Substitutions in a minibinder against a surface-adhesin protein E-like domain

The surface covered by this binder is a broad, mostly greasy face of β-strands, bordered by a proline-rich loop and dotted with a few acidic and polar groups. It belongs to the surface-adhesin protein E-like domain-containing protein from Caulobacteraceae. The binder is a 71-residue minibinder of four helices joined by loops. Every structure and every outcome described here was computed by a model; none was measured at the bench.

Target sequence: MRPAAAALIAIATVASSGLASAQSSYLWEELGSSDGMTVSYNPLTVRHTDGQVSFLEKVSFASPVPISNGKKMSYYTVEMTIACAADTYAHANYTVYGGDGDVIPNVQDPTPAGMNPIPPEGAPIAFKAKFCK

Starting binder sequence: MDEKKVKKFAEKAIKLLKKPPSKKNQDKLRKLLKDNKKKVAAVVEEPELYMDDIQLMKFLMAPKDYGIPIN

The predicted pose of the binder on its target:
Amino acid sequence: MRPAAAALIAIATVASSGLASAQSSYLWEELGSSDGMTVSYNPLTVRHTDGQVSFLEKVSFASPVPISNGKKMSYYTVEMTIACAADTYAHANYTVYGGDGDVIPNVQDPTPAGMNPIPPEGAPIAFKAKFCK
Amino acid sequence: MDEKKVKKFAEKAIKLLKKPPSKKNQDKLRKLLKDNKKKVAAVVEEPELYMDDIQLMKFLMAPKDYGIPIN
């Protein structure tokens, strides 16, 4: 009986440290950083369908960015889809997060409509290199 | 940093961000951002002086997508 309580404390301590560490390792793989932005993706969300690859992208800011209503954005997530043969990409499902990981609501989705050319530099070309043969 | 110069830069960036992201428009925006790195930083530090939220989100997505190497 006492081992279960000690195991719960140890599991909670180790599990909190291990879960936080393991979730950081499993949830987000870093692609790269530049100019105070870090681009990551969630490997568990990668799907290949009909010559396209989609995944959840995270963009984190070293210095949280002020937005309206006194809130600061620490990171956003967005689904990226790459059409490997067509050399195009799109975003969908944009979500903004504060420092505590809370969703900041009512931020209008900034993404352009449709599939667009992959530029010669930036996150889309790097993800194309990673996921397209 | 001269606020009027930063505001003029921000207006140029906003106009380019309204255009379809063709290769030509992506290249123009990439050049503008690379040539004005200090003004980009000034906008990000105090964005309410230069942009509303939607303009800012488009602006922040542009370096990641169009113009800054990611390693």

On the target, F61, V65, I67, M73, Y76 and Y94 form the apolar centre of the site. E57, Y89 and H91 offer charge and hydrogen-bonding groups beside it, and the loop from G114 to G122 runs along one edge. The binder's helix 4 lies over the centre, with M57, L60 and M61 facing the apolar residues and K64 and D65 facing the polar ones. Helix 2 follows the proline-rich loop through Q26, R30 and K34, and the C-terminal tail sits near the target's D35.

Trial 1 was P47E. With P47E in place, the target was predicted to be engaged far worse than by the starting design, which remained the best design so far. P47 lies in the loop before helix 4, where it rested against the target's P66. With glutamate there, the model found no placement it could trust, so no new contacts can be read. The likely reason is that a charged side chain gains little beside proline and the apolar residues around it.

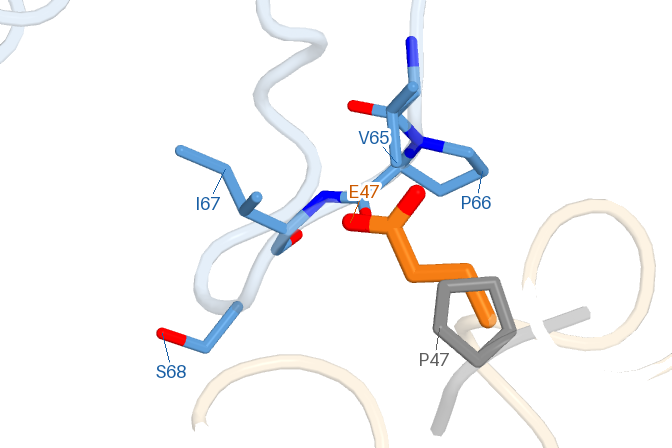
P47E, with the old side chain in gray, the new one in orange and the target's V65, P66, I67 and S68 in blue; the variant is laid onto the earlier design's pose. Each close-up shows one of several predicted models, with close polar atoms joined by dashes; the text goes by what most predictions agree on, which may be fewer bonds.

Trial 2 was Q26E. Under Q26E, predicted affinity for the target went down by a large margin, and the starting design was kept. Q26, on helix 2, used its side chain to hydrogen-bond to the backbone of the target's P117 and also touched P119. The glutamate variant gave no dependable pose. Glutamate is close to glutamine in size but carries a negative charge, so the charge is the probable culprit at this spot.

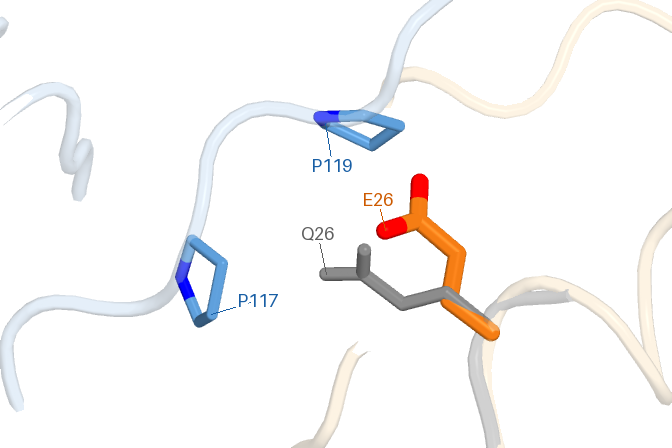
Q26E beside the target's P117 and P119, with the variant laid onto the earlier design's pose.

Trial 3 was L56E. Binding-wise, the L56E variant was predicted to be severely impaired, and the starting design stayed in front. L56 is on helix 4 and made only light contact with the target's V65, P66 and I67. The model could not position the glutamate version with any certainty. Even at the margin of the contact, a charge facing three apolar residues is probably unfavourable.

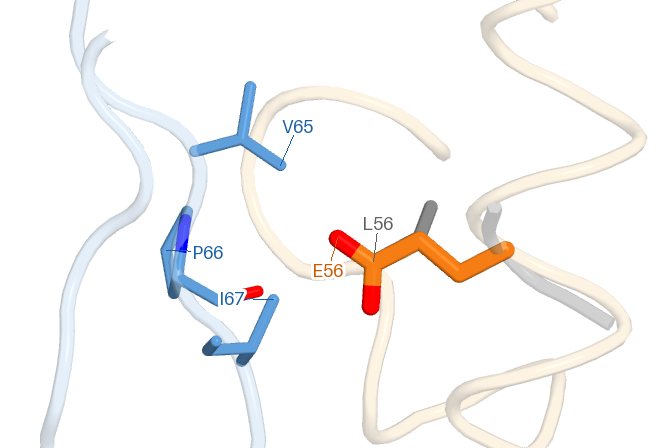
L56E near the target's V65, P66 and I67, with the variant laid onto the earlier design's pose.

Trial 4 was Q26K. With Q26K in place, the target was predicted to be engaged far worse than by the best design so far, still the starting one. This substitution returned to the helix 2 residue that bonded to the backbone of P117 and leaned on P119. Lysine, like glutamate before it, left the model without a reliable pose. Since charges of both signs fared badly here, the position seems to suit a neutral polar side chain.

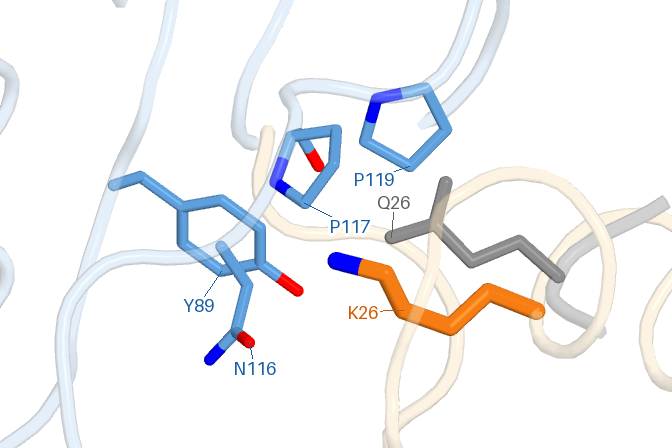
Q26K with the target's Y89, N116, P117 and P119, the variant laid onto the earlier design's pose.

Trial 5 was D65L. Under D65L, predicted affinity for the target dropped steeply, and the starting design was retained. D65, near the end of helix 4, hydrogen-bonded to the target's Y89 and also touched P124, although it sat close to the like-charged E57. Leucine kept only a glancing contact with H91. Nearby, the binder's M61 lost its contact with H91, and K64 lost its backbone-to-backbone hydrogen bond with A123. Leucine cannot replace the side-chain hydrogen bond to Y89, which probably outweighed any relief from the repulsion by E57.

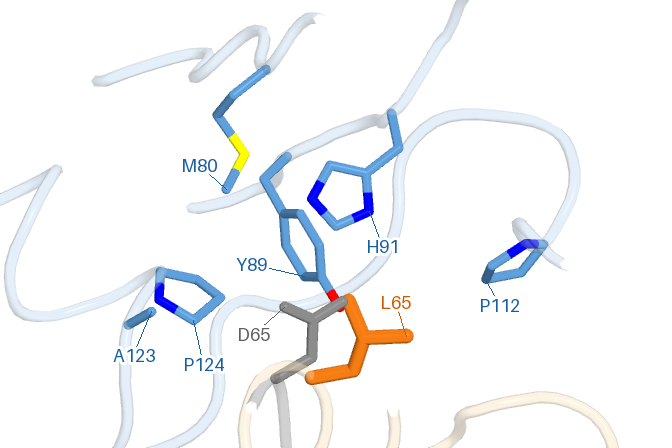
D65L with the target's M80, Y89, H91, P112, A123 and P124.

Trial 6 was M61L. Binding-wise, the M61L variant was predicted to be greatly impaired, so the starting design was carried on. M61, in the middle of helix 4, reached the target's Y76, H91, Y94 and P110. With leucine the pose was no longer trustworthy. Both side chains are apolar, so greasiness alone does not account for the result; methionine's longer, more flexible chain may serve this group of residues better.

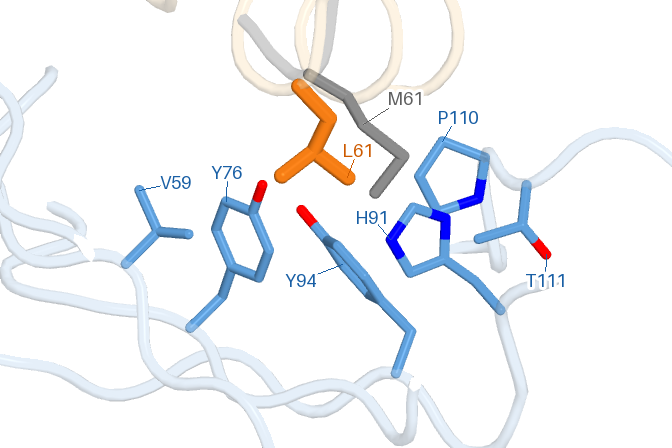
M61L among the target's V59, Y76, H91, Y94, P110 and T111, with the variant laid onto the earlier design's pose.

Trial 7 was D65G. With D65G in place, the target was predicted to be engaged worse than by the best design so far, and the starting design was kept. Glycine has no side chain, so the hydrogen bond to Y89 and the contact with P124 disappeared, leaving a faint touch on the target's E121. The neighbouring K64 also lost its salt bridge with E57 and its hydrogen bond to H91. The loss of D65's polar group is a plausible cause, in keeping with the leucine result at the same position.

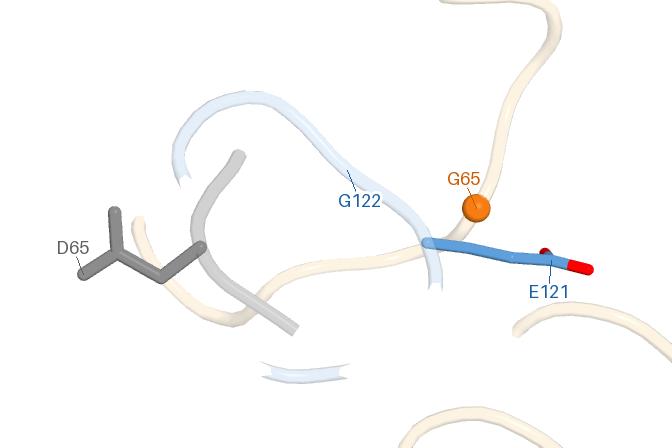
D65G near the target's E121 and G122, with the old binder laid onto the new pose.

Trial 8 was L60K. Under L60K, predicted affinity for the target fell heavily, and the starting design remained the reference. L60, on helix 4, sat against the target's F61 and V65. Lysine at this point gave no pose worth relying on. A positive charge is expected to be costly when pressed against an aromatic ring and an aliphatic side chain with no acid named as a partner.

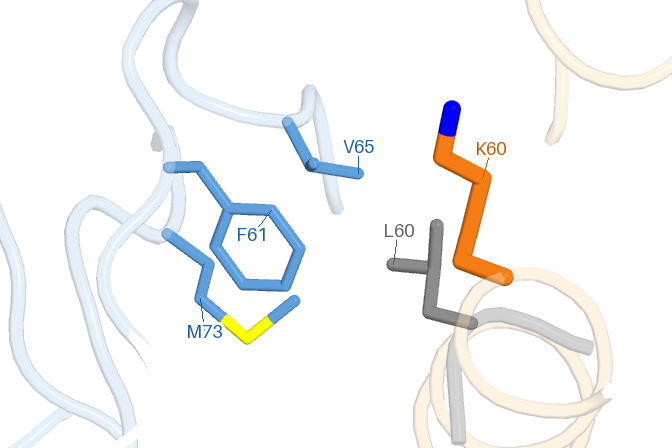
L60K beside the target's F61, V65 and M73.

Trial 9 was L60F. Binding-wise, the L60F variant was predicted to be much impaired, and the starting design again went forward. The residue replaced was the same leucine that met F61 and V65. Phenylalanine is apolar, yet the model still could not place the binder with confidence. Its bulk is the likeliest difficulty, which suggests that this position limits size as well as charge.

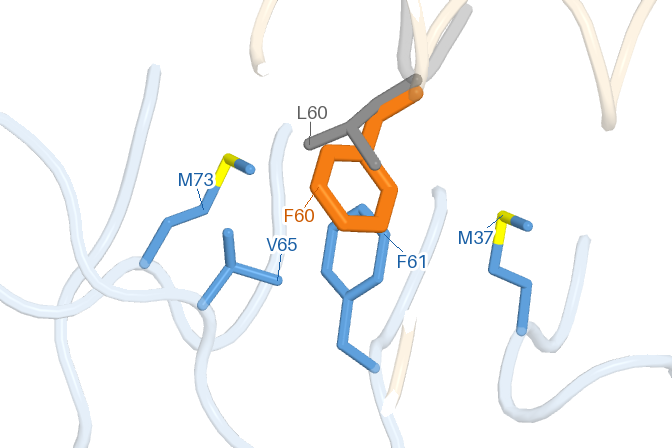
L60F with the target's M37, F61, V65 and M73.

Trial 10 was I54V. With I54V in place, the target was predicted to be engaged better than by the starting design, so I54V became the best design so far. I54, near the start of helix 4, had touched the target's Q108 and P110; the slightly smaller valine kept Q108 and let go of P110. Elsewhere, the binder's I70 gained contacts with the target's G36 and F61. The modest trim may have let the tail settle more closely, though the contacts do not prove that link.

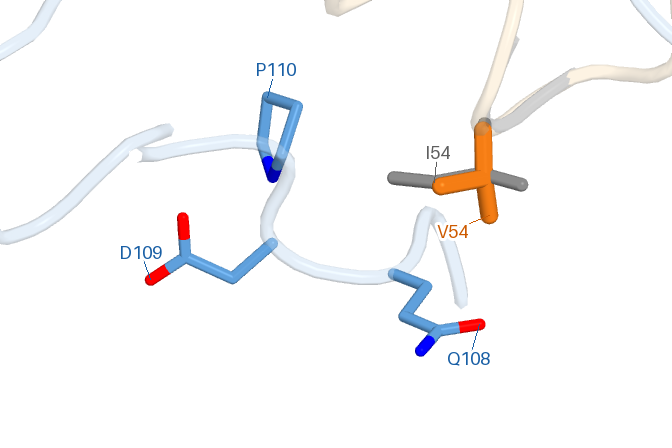
I54V near the target's Q108, D109 and P110.

Trial 11 was K23H, made on the I54V design. Under K23H, predicted affinity for the target went down sharply, and I54V was kept without it. K23, on helix 2, had only brushed the target's P117, whereas histidine made fuller contact with it. Q26 also gained contact with P119. Against that, R30 left P120, I70 lost its backbone-to-backbone hydrogen bond with D35 and its contact with G36, and D65 came close to the like-charged E57. The local contact improved, so the decline fits the losses elsewhere better than anything histidine did itself; why it would cause them is unclear.

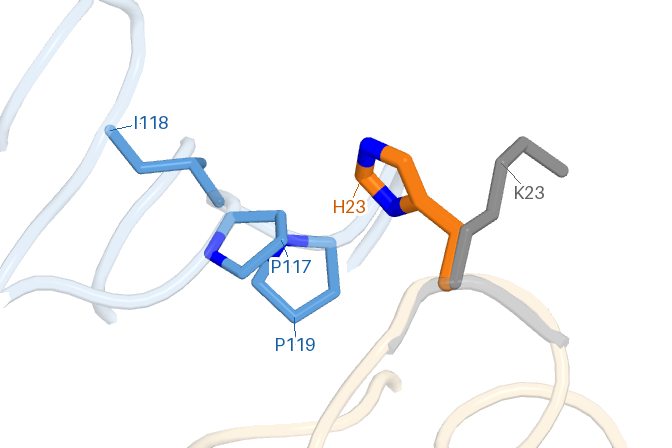
K23H with the target's P117, I118 and P119, the old binder laid onto the new pose.

Trial 12 was G67N. Binding-wise, the G67N variant was predicted to be far poorer than the I54V design, which stayed the best so far. G67, in the loop after helix 4, lightly touched the target's E121 and G122, and asparagine did no more. The changes came further along the tail: I70 and N71 both lost backbone-to-backbone hydrogen bonds with D35, and I70 lost G36. Weaker anchoring of the tail is consistent with the outcome, but the contacts do not show why asparagine would bring it about.

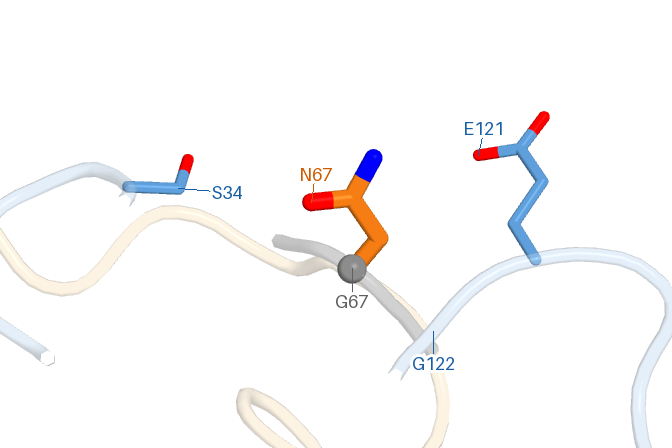
G67N near the target's S34, E121 and G122.

Trial 13 was E11K. With E11K in place, the target was predicted to be engaged worse than by the best design so far, and I54V was carried on alone. Residue 11 is on helix 1 and had no lasting contact with the target, either as glutamate or as lysine. Even so, M61 lost P110, while I70 lost its backbone hydrogen bond with D35 and its contact with G36. The substitution reverses a charge away from the interface, and the contacts do not explain how that effect reached the binding face.

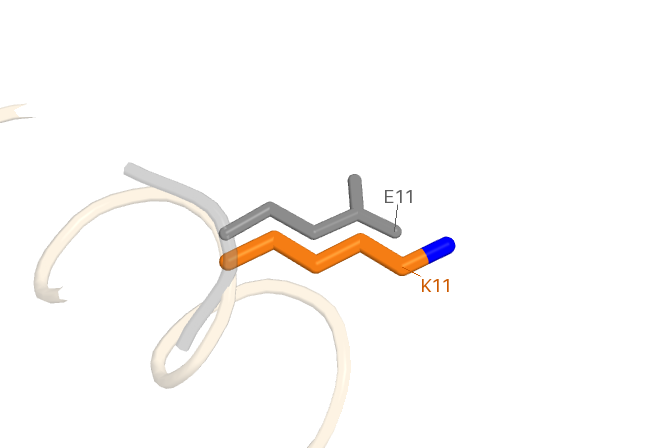
E11K on helix 1, where no target residue is close enough to be drawn.

Trial 14 was P63L. Under P63L, predicted affinity for the target went up by a large margin, and the design with both I54V and P63L became the best so far. Residue 63 lies on helix 4 and made slight contact with the target's M37 before and after the change. Around it, Q26 gained P119, and V54 exchanged Q108 for V107 and D109, while M57 and K58 gave up P110. Because its own contact hardly changed, the benefit may come from the helix: proline fits poorly within a helix, and leucine fits well.

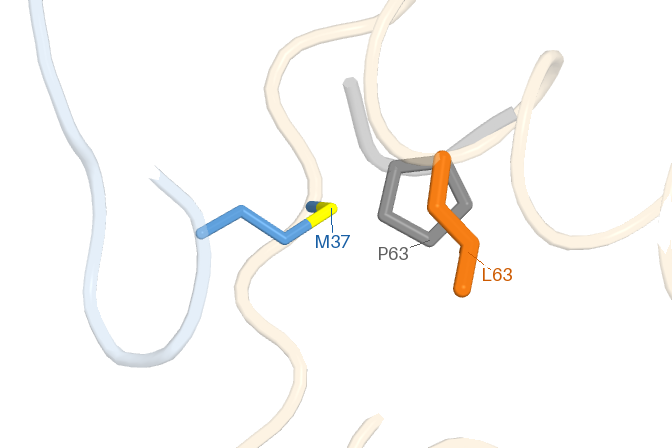
P63L beside the target's M37.

Trial 15 was K23W, made on the design with I54V and P63L. Binding-wise, the K23W variant was predicted to be about unchanged, so the best design so far kept its lysine. Tryptophan turned the light touch on the target's P117 into a fuller contact, and the binder's P21 gained M115. A large aromatic residue is naturally at home beside proline, yet the extra contact brought no clear predicted gain. This outer position on helix 2 appears to add little.

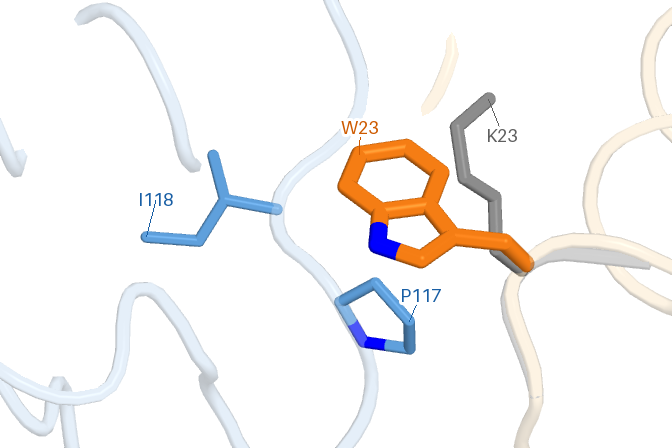
K23W with the target's P117 and I118.

Trial 16 was P21I. With P21I in place, the target was predicted to be engaged about as well as by the best design so far, which was left as it was. P21, in the loop before helix 2, touched the target's N116. Isoleucine kept that contact and added G114 and M115. The added apolar surface probably counts for little at this edge of the site.

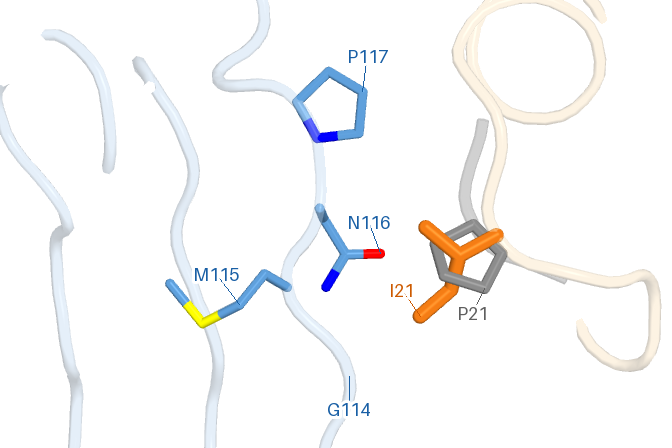
P21I near the target's G114, M115, N116 and P117.

Trial 17 was G67Q. Under G67Q, predicted affinity for the target held roughly steady, and the best design so far kept glycine. Glutamine made a fuller contact with the target's E121 than glycine had, and its side chain hydrogen-bonded to the backbone of G122. P21 also gained M115 and M61 gained V78, but K64 lost its contact with A123. The new polar contacts may have been offset by that loss, or may simply be worth little.

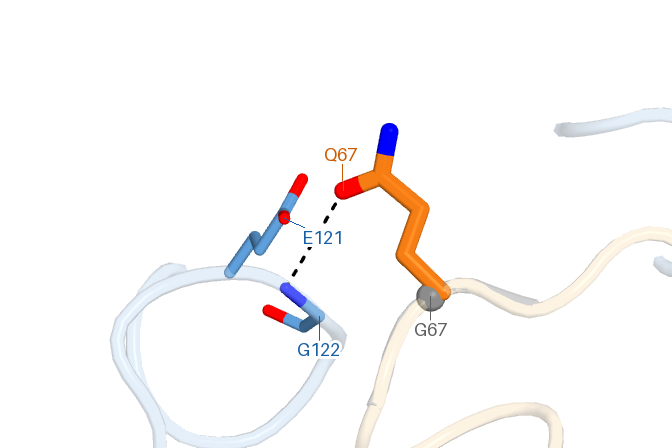
G67Q with the target's E121 and G122.

The best design overall was therefore the one carrying I54V and P63L, predicted to bind far better than the starting design. In its modelled complex, K64 bridges to E57 and hydrogen-bonds to H91, D65 hydrogen-bonds to Y89 and H91, and K58 forms a salt bridge with D109.

Final binder sequence: MDEKKVKKFAEKAIKLLKKPPSKKNQDKLRKLLKDNKKKVAAVVEEPELYMDDVQLMKFLMALKDYGIPIN

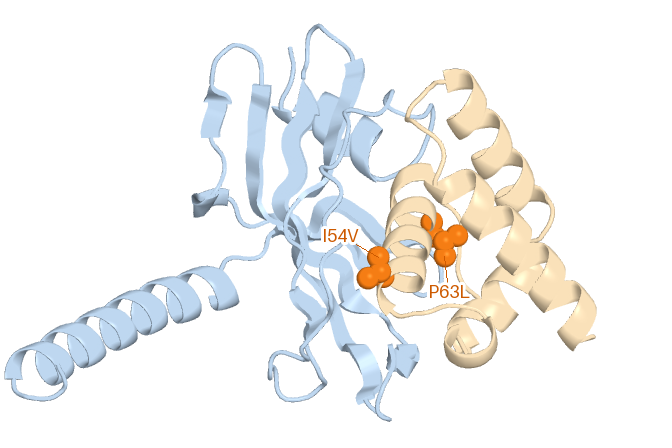
The whole final complex, with the target in pale blue, the binder in pale orange and the side chains that differ from the start shown as orange spheres.

What this target wants, as far as the predictions go, is a well-formed helix 4 with apolar side chains of the right size over its strands. They favor leucine at 60, where both a charge and a larger ring did badly, and methionine at 61, where even leucine fell short. They favor keeping glutamate away from 47 and 56, beside V65, P66 and I67. At 54, valine was preferred to isoleucine, and at 63, leucine was strongly preferred to proline, perhaps for the helix's sake.

Polar groups matter where the target offers partners. The predictions favor aspartate at 65, facing Y89, over leucine or glycine, and neutral glutamine at 26, facing the backbone of P117, over either charge. K64 was never substituted, but its bonds to E57 and H91 suggest that it is worth keeping.

The edges are less clear. Isoleucine at 21 and tryptophan at 23 added contacts without a predicted gain, while histidine at 23 did badly. At 67, glutamine was tolerated and asparagine was not, though the two were tried on different backgrounds. Three of the weaker variants, at 11, 23 and 67, lost the tail's backbone hydrogen bonding to D35, so that pairing deserves protection, even though its own contribution was never isolated.